User: An arginine stands out at the binding site of my target, a bacterial GrpB family protein. How does the starting minibinder sit around it?

Target: MNQPQLQKYSEDWTSLFKFEAEKVNAILGATVKDIQHIGSTSIPGIIAKPIIDIGVLVDSIDDISFFTEKVTPLGYVYKPDMSSAERIFLRKGNPVAYHLSIASPKHTFWERQILFRDYLKKHPELIEEYNDLKLKNIRVTPEEDFIDLSRSKIYNQGKGDFVVKILKLAKEEKSTG

Starting binder: MSKSSEEKKLLRYRRDLMELMSPDERAKFQRLKEKFRKENGKDEAAVLELALFYYSSFFFQNF

Predicted starting complex, target first:
Amino acid sequence: MNQPQLQKYSEDWTSLFKFEAEKVNAILGATVKDIQHIGSTSIPGIIAKPIIDIGVLVDSIDDISFFTEKVTPLGYVYKPDMSSAERIFLRKGNPVAYHLSIASPKHTFWERQILFRDYLKKHPELIEEYNDLKLKNIRVTPEEDFIDLSRSKIYNQGKGDFVVKILKLAKEEKSTG
Amino acid sequence: MSKSSEEKKLLRYRRDLMELMSPDERAKFQRLKEKFRKENGKDEAAVLELALFYYSSFFFQNF
Repeated sequence: MNQPQLQKYSEDWTSLFKFEAEKVNAILGATVKDIQHIGSTSIPGIIAKPIIDIGVLVDSIDDISFFTEKVTPLGYVYKPDMSSAERIFLRKGNPVAYHLSIASPKHTFWERQILFRDYLKKHPELIEEYNDLKLKNIRVTPEEDFIDLSRSKIYNQGKGDFVVKILKLAKEEKSTG
Repeated sequence: MSKSSEEKKLLRYRRDLMELMSPDERAKFQRLKEKFRKENGKDEAAVLELALFYYSSFFFQNF
């Protein structure tokens, strides 16, 4: 099995992000406008798989091969079926340890990730709700899907409902604040 | 939970998710529906359920 298990938040995740982000920044050079820690491991108090999500902001992602070839020496594998015009997606590690997402400000991926992260950071009660949801979904997941939560219908549906709620709340706050 | 209640929940989820999608993401969702329609015949309920399942896995990859 190549997927890690859910763990409590660890300050080590911040260090892992920083060291890897330095490598990504160096190899991508001047194309990098910003690099941020995104996804669940960027949120103190979260329960998550220890997969470090690194977001990279560049001016354009039209030249896919430029980015994917540049980061291959770091161990990243391009995942075209998980990529889109919104972002280039790559994975590193076995079991998976890093997700690398390269995006442009012309699309919605970057802003959406930042909105989700920042909104949850401000709302500890919603962090607890998300943690409870993840733990509940483990208990109701069919046995053969238990190890790979990313494929569980129950886990994905419950997670999807929550993420949609947070993004809507975050967008409402931004438009009124 | 009744079957009707679960259907209403699924339809609300579909609507809310569609509202968040960019044009590119909507295109990816439609391609998934066509793929599953070819593989599963004309059972539109099954096609929709499969498409939402796989699209959700894609959409929420980084959450």

Reply: That is the target's R112. It forms a salt bridge with binder E25, while binder F59 and F63 rest against it. The binder has three helices and a short tail, positions 61 to 63, that reaches the target's strands. Every structure and binding effect here is a computer prediction, not a measurement.

User: Would Y to Q at position 13, with D to G at position 24, make the binder better?

Reply: Probably not; it looks unchanged. In helix 1, Y13 lies against target G160 and D161, whereas glutamine only grazes D161. In helix 2, glycine gives up the contact with target A85. The binder shifts, gaining contacts along helix 3 and losing some at the tail, which may balance out. The starting design remains the current lead.

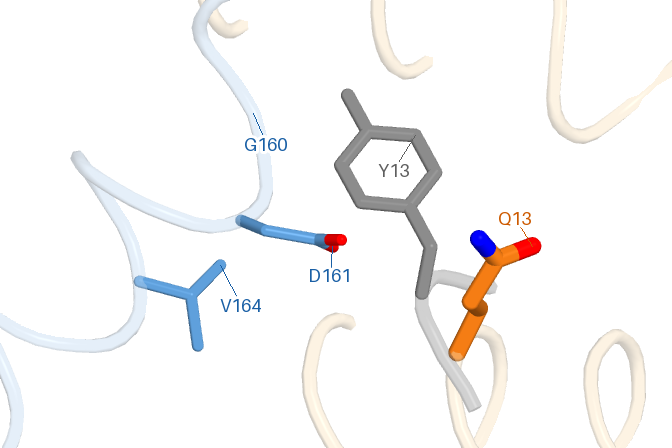
Y to Q at position 13, with the old side chain gray, the new one orange, and target G160, D161 and V164 blue. Each close-up shows one of several predicted models, with close polar atoms joined by dashes; a bond that most other predictions lack is treated as absent in the text.

User: Before I order S to G at position 57, is it predicted to hurt binding?

Reply: No, it looks essentially neutral. This helix 3 serine has no stable contact to lose, and glycine merely brushes target M82. The mutation is not kept.

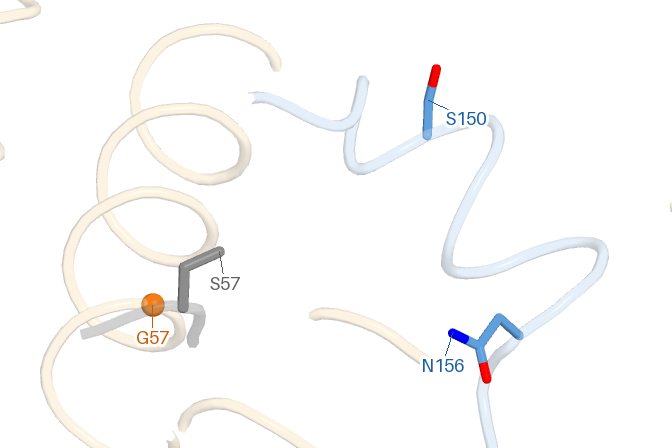
S to G at position 57, with target S150 and N156.

User: Would F to L at position 53, plus Q to P at position 61, be expected to bind less well than the current lead?

Reply: Yes, less well in the prediction. F53 in helix 3 leans on target R151 and K153, and Q61 on target M82 and F89. This design cannot be placed reliably, so its contacts offer no explanation. Proline might restrict the tail's backbone, but neither mutation is isolated.

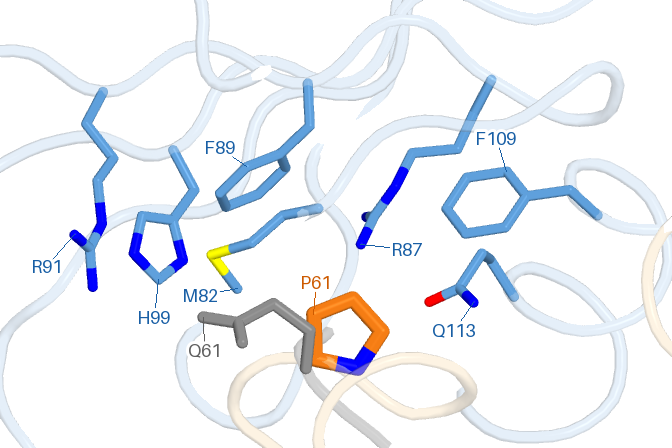
Q to P at position 61, with target M82, R87, F89, R91, H99, F109 and Q113.

User: If we introduce L to F at position 20, F to I at position 53 and N to Y at position 62, should we expect improvement?

Reply: No, expect a decline. Binder N62 hydrogen-bonds to target D53, R87 and S101; tyrosine bonds to S84 and Q113 instead, and the binder shifts. Position 20 moves from target V164 toward K168 and K171, while I53 only skims target Q157. Losing the asparagine's network is a plausible cause, though any of the mutations could contribute.

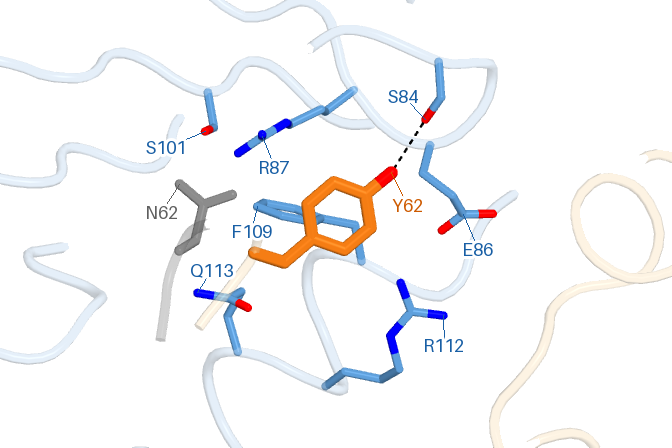
N to Y at position 62, with target S84, E86, R87, S101, F109, R112 and Q113.

User: Would Q to D at position 61 make the binder better?

Reply: Probably not; it looks worse. No dependable arrangement emerges for the complex. Since glutamine sits against the target's nonpolar M82 and F89, a reasonable inference is that a charge is costly to bury there.

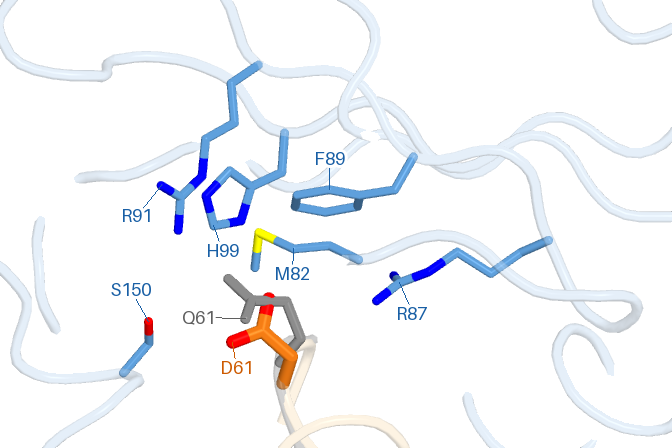
Q to D at position 61, with target M82, R87, F89, R91, H99 and S150.

User: Before Q to V at position 61 and F to Y at position 63 go on the order sheet, does the pair hurt predicted binding?

Reply: No, it is actually predicted to help, and this design becomes the current lead. Valine offers a wholly nonpolar side chain to target M82 and F89. Tyrosine keeps the ring against target Q113, F116 and V163, adding a hydrogen bond to Q113 and backbone hydrogen bonds to S40 and Y130, though its R112 and K159 contacts go. Either mutation, or both, could account for the gain.

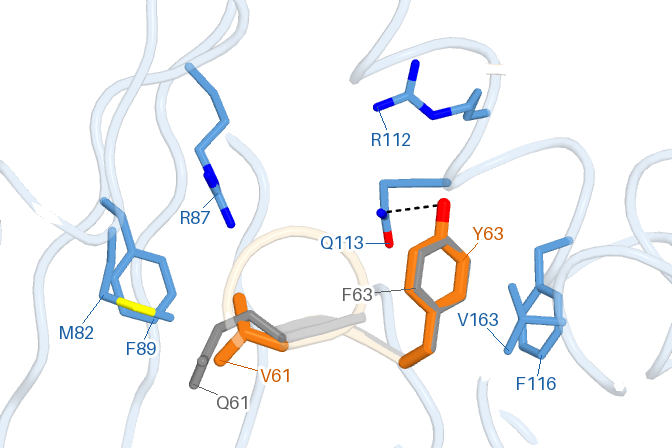
F to Y at position 63 and Q to V at position 61, with target M82, R87, F89, R112, Q113, F116 and V163.

User: Would Y to F at position 13, Y to F at position 55 and S to T at position 57 weaken predicted binding?

Reply: No, this design is expected to bind better, and it becomes the current lead. F13 stays on target G160 and D161 and adds Q157. T57 settles against target M82 and P142, where serine made only glancing contacts. Position 55 has no lasting contact either way. Closer packing may explain the result, but the credit cannot be divided.

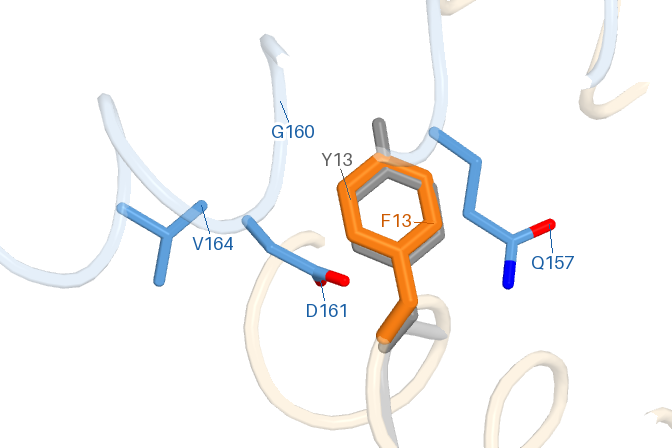
Y to F at position 13, with target Q157, G160, D161 and V164.

User: If we introduce N to Y at position 62 alone, should the binder improve?

Reply: No, expect a decline. The ring adds contacts with target I38 and F89 and keeps hydrogen bonds to R87 and S101, but loses the one to D53. This polar spot seems to suit a compact amide better, even though tyrosine touches more of the target.

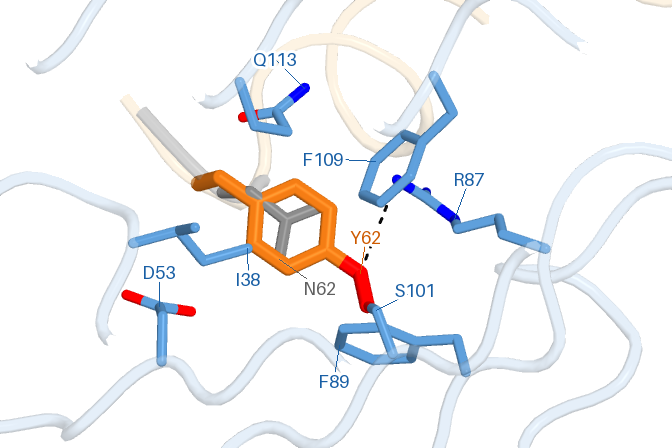
N to Y at position 62, with target I38, D53, R87, F89, S101, F109 and Q113.

User: Would L to K at position 50 make the binder better?

Reply: Probably not; it looks unchanged. This helix 3 leucine hardly reaches target L149, and lysine finds no regular partner, so little seems at stake. The current lead keeps leucine.

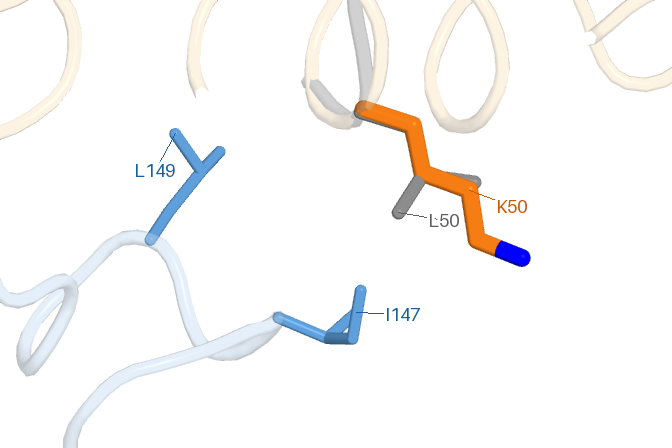
L to K at position 50, with target I147 and L149.

User: Before I order K to R at position 28, is it expected to hurt binding?

Reply: No, it helps in the prediction and joins the current lead. From helix 2, both side chains hydrogen-bond to the backbone of target D81 and S83, so the partners alone do not explain the gain. Arginine's broad guanidinium group may offer better geometry. Elsewhere, binder D24 gains a bond to the backbone of target A85, and binder L17 meets target V164.

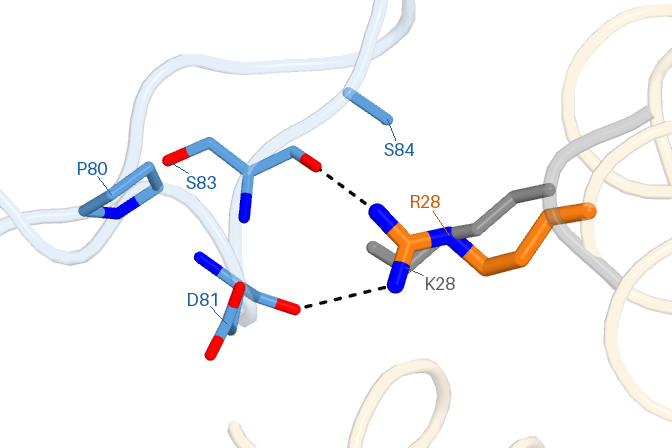
K to R at position 28, with target P80, D81, S83 and S84.

User: Would D to E at position 16, D to M at position 24 and F to N at position 59 be modelled as binding less well?

Reply: Yes, far less well by prediction. E16 preserves the salt bridge to target K168, but M24 leaves target A85 for H107. N59 replaces ring packing on target R112 with hydrogen bonds to S84 and R112, and the binder moves. An aromatic face suits arginine, so its removal may matter, although the other mutations cloud that reading.

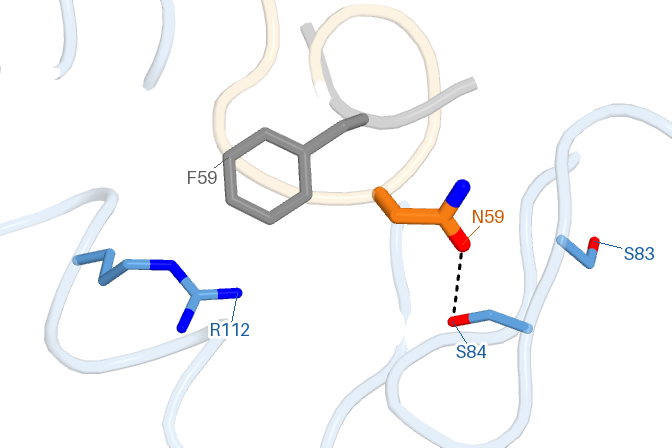
F to N at position 59, with target S83, S84 and R112.

User: If we introduce S to G at position 22 and A to V at position 45, should we expect improvement?

Reply: No, expect no meaningful change, and neither is kept. The loop serine's hydrogen bond to target E86 disappears, leaving glycine faintly touching E86 and T108, which suggests that bond is dispensable. Position 45 in helix 3 holds no contact before or after.

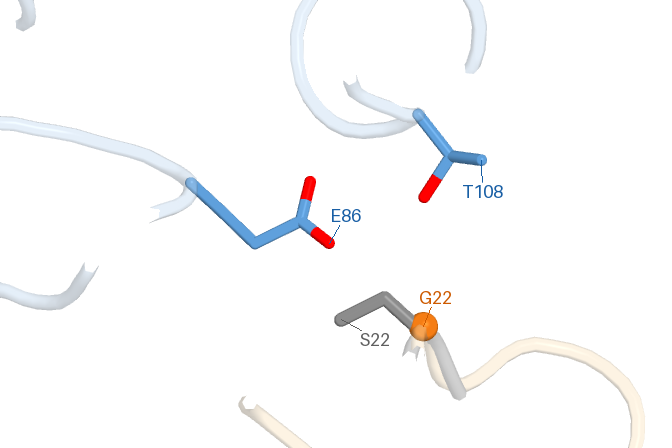
S to G at position 22, with target E86 and T108.

User: Would N to S at position 62, with Y to A at position 63, make the binder better?

Reply: Probably not; it looks far worse. Serine loses the hydrogen bonds to target D53, R87 and S101. Alanine loses tyrosine's hydrogen bonds and its seat on target Q113, F116 and V163. Both seem too small to anchor the tail, though their separate costs are unknown.

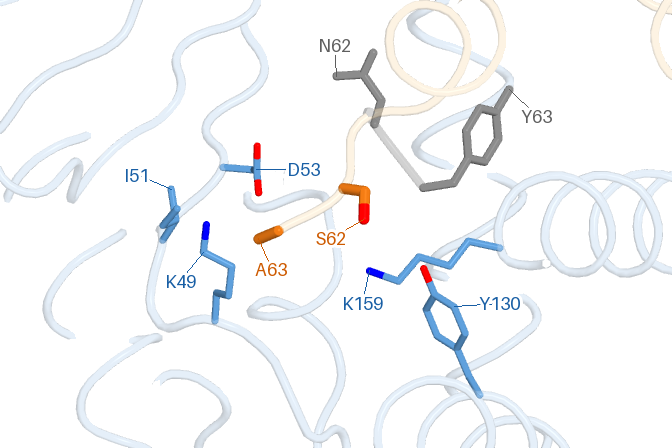
Y to A at position 63 and N to S at position 62, with the old binder laid onto the new pose beside target K49, I51, D53, Y130 and K159.

User: Before I order S to G at position 22, L to K at position 50 and F to L at position 53 together, does predicted binding suffer?

Reply: No, it looks essentially neutral, and the current lead stands. G22 again drops the bond to target E86, and position 50 stays clear. F53 spreads over target L149, S152, K153 and N156, while leucine just grazes S152. That tolerance hints that proline was the problem in the earlier design with L53, though the surrounding sequence differs.

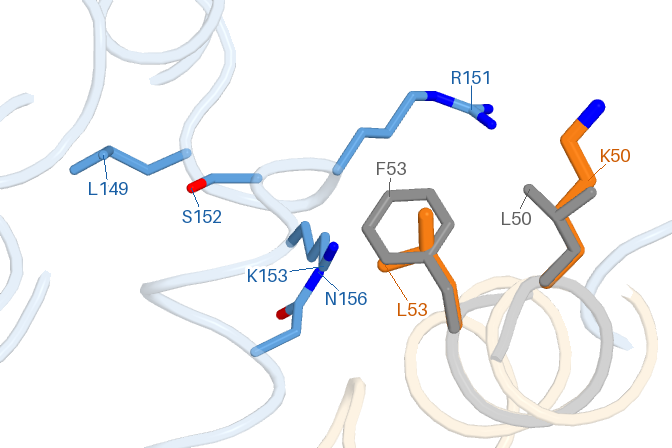
F to L at position 53 and L to K at position 50, with target L149, R151, S152, K153 and N156.

User: Would S to N at position 2, plus F to H at position 58, be expected to bind less well?

Reply: Yes, the prediction is weaker. Position 2 has no stable target contact in either form, so suspicion falls on position 58 in helix 3, without proof. Histidine keeps target M82 and adds a hydrogen bond to R87, but loses S84. Its smaller, more polar ring may cover the methionine less well.

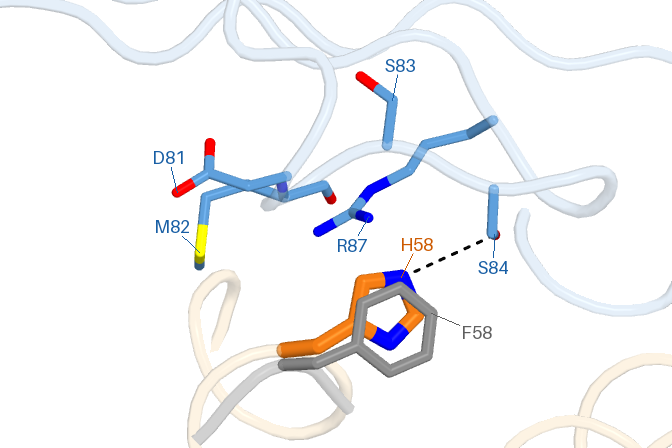
F to H at position 58, with target D81, M82, S83, S84 and R87.

User: If we introduce L to F at position 10, should the binder improve?

Reply: No, expect no real change. Either side chain only brushes target Q157 from helix 1, apparently too peripheral for extra bulk to help. Leucine stays.

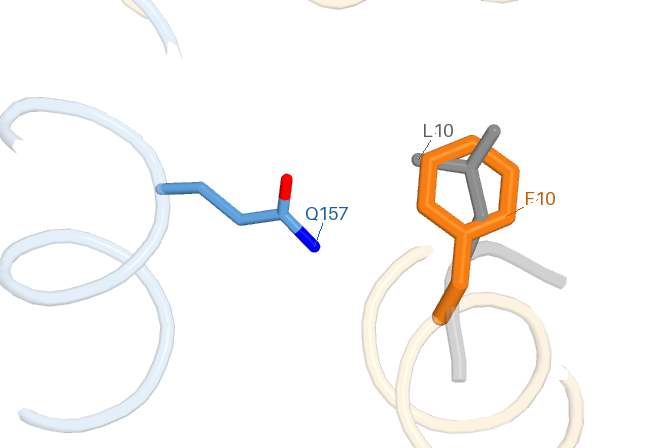
L to F at position 10, with target Q157.

User: Would D to N at position 24, E to V at position 25 and F to A at position 59 make the binder better?

Reply: Probably not; it looks far worse. In the current lead, D24 holds target A85, while E25 and F59 give target R112 a counter-charge and an aromatic face. The new placement is too uncertain to read contacts from. Removing both arginine partners is a plausible cause, but it is not isolated.

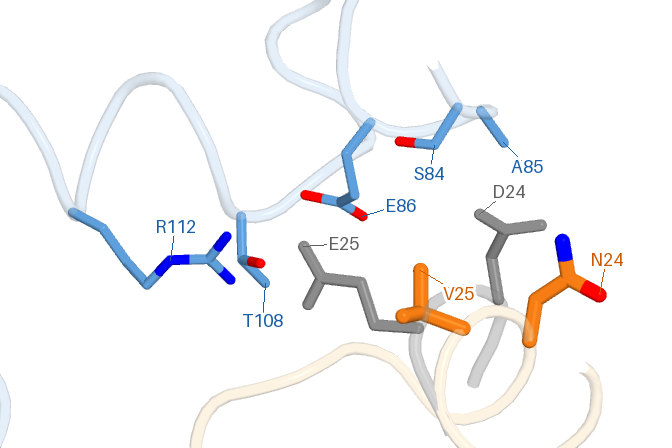
E to V at position 25 and D to N at position 24, laid onto the earlier design's pose beside target S84, A85, E86, T108 and R112.

User: Which design comes out best overall?

Reply: The current lead, carrying F13, R28, F55, T57, V61 and Y63, is predicted to be far better than the start, with a confidently modelled interface.

Final binder: MSKSSEEKKLLRFRRDLMELMSPDERARFQRLKEKFRKENGKDEAAVLELALFYFSTFFFVNY

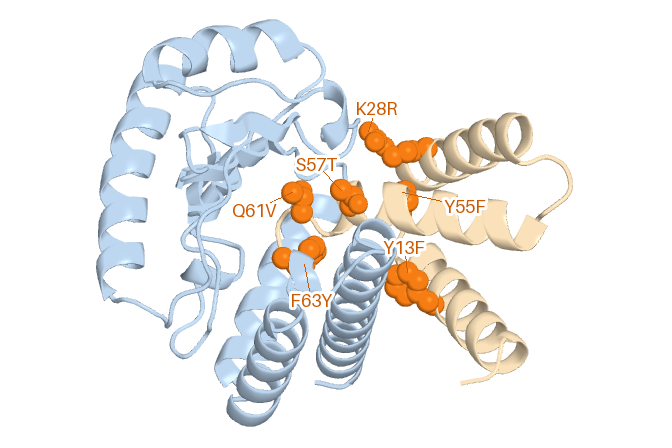
The whole final complex, with the target pale blue, the binder pale orange, and side chains that differ from the start as orange spheres.

User: What does this target want from a binder?

Reply: The predictions favor a well-fitted tail: valine at 61 against target M82 and F89, asparagine at 62 bonding to target D53, R87 and S101, and tyrosine at 63 against target Q113, F116 and V163. Just before it, they favor phenylalanines at 58 and 59 for target M82 and R112, with acidic binder E25 also pairing with that arginine. Arginine at 28 suits the backbone of target D81 and S83.

Binder F13, L17, L20 and F60 lay nonpolar side chains along the target helix bearing G160, V164 and L167, though their individual contributions are untested. Binder positions 10, 22, 45 and 50 look tolerant, and 53 accepts leucine.

The predictions argue against aspartate, and probably proline, at 61, tyrosine at 62, and shrinking 62 and 63 together. Less certainly, because those mutations come in groups, they disfavor histidine at 58 and stripping target R112 of its aromatic and acidic partners.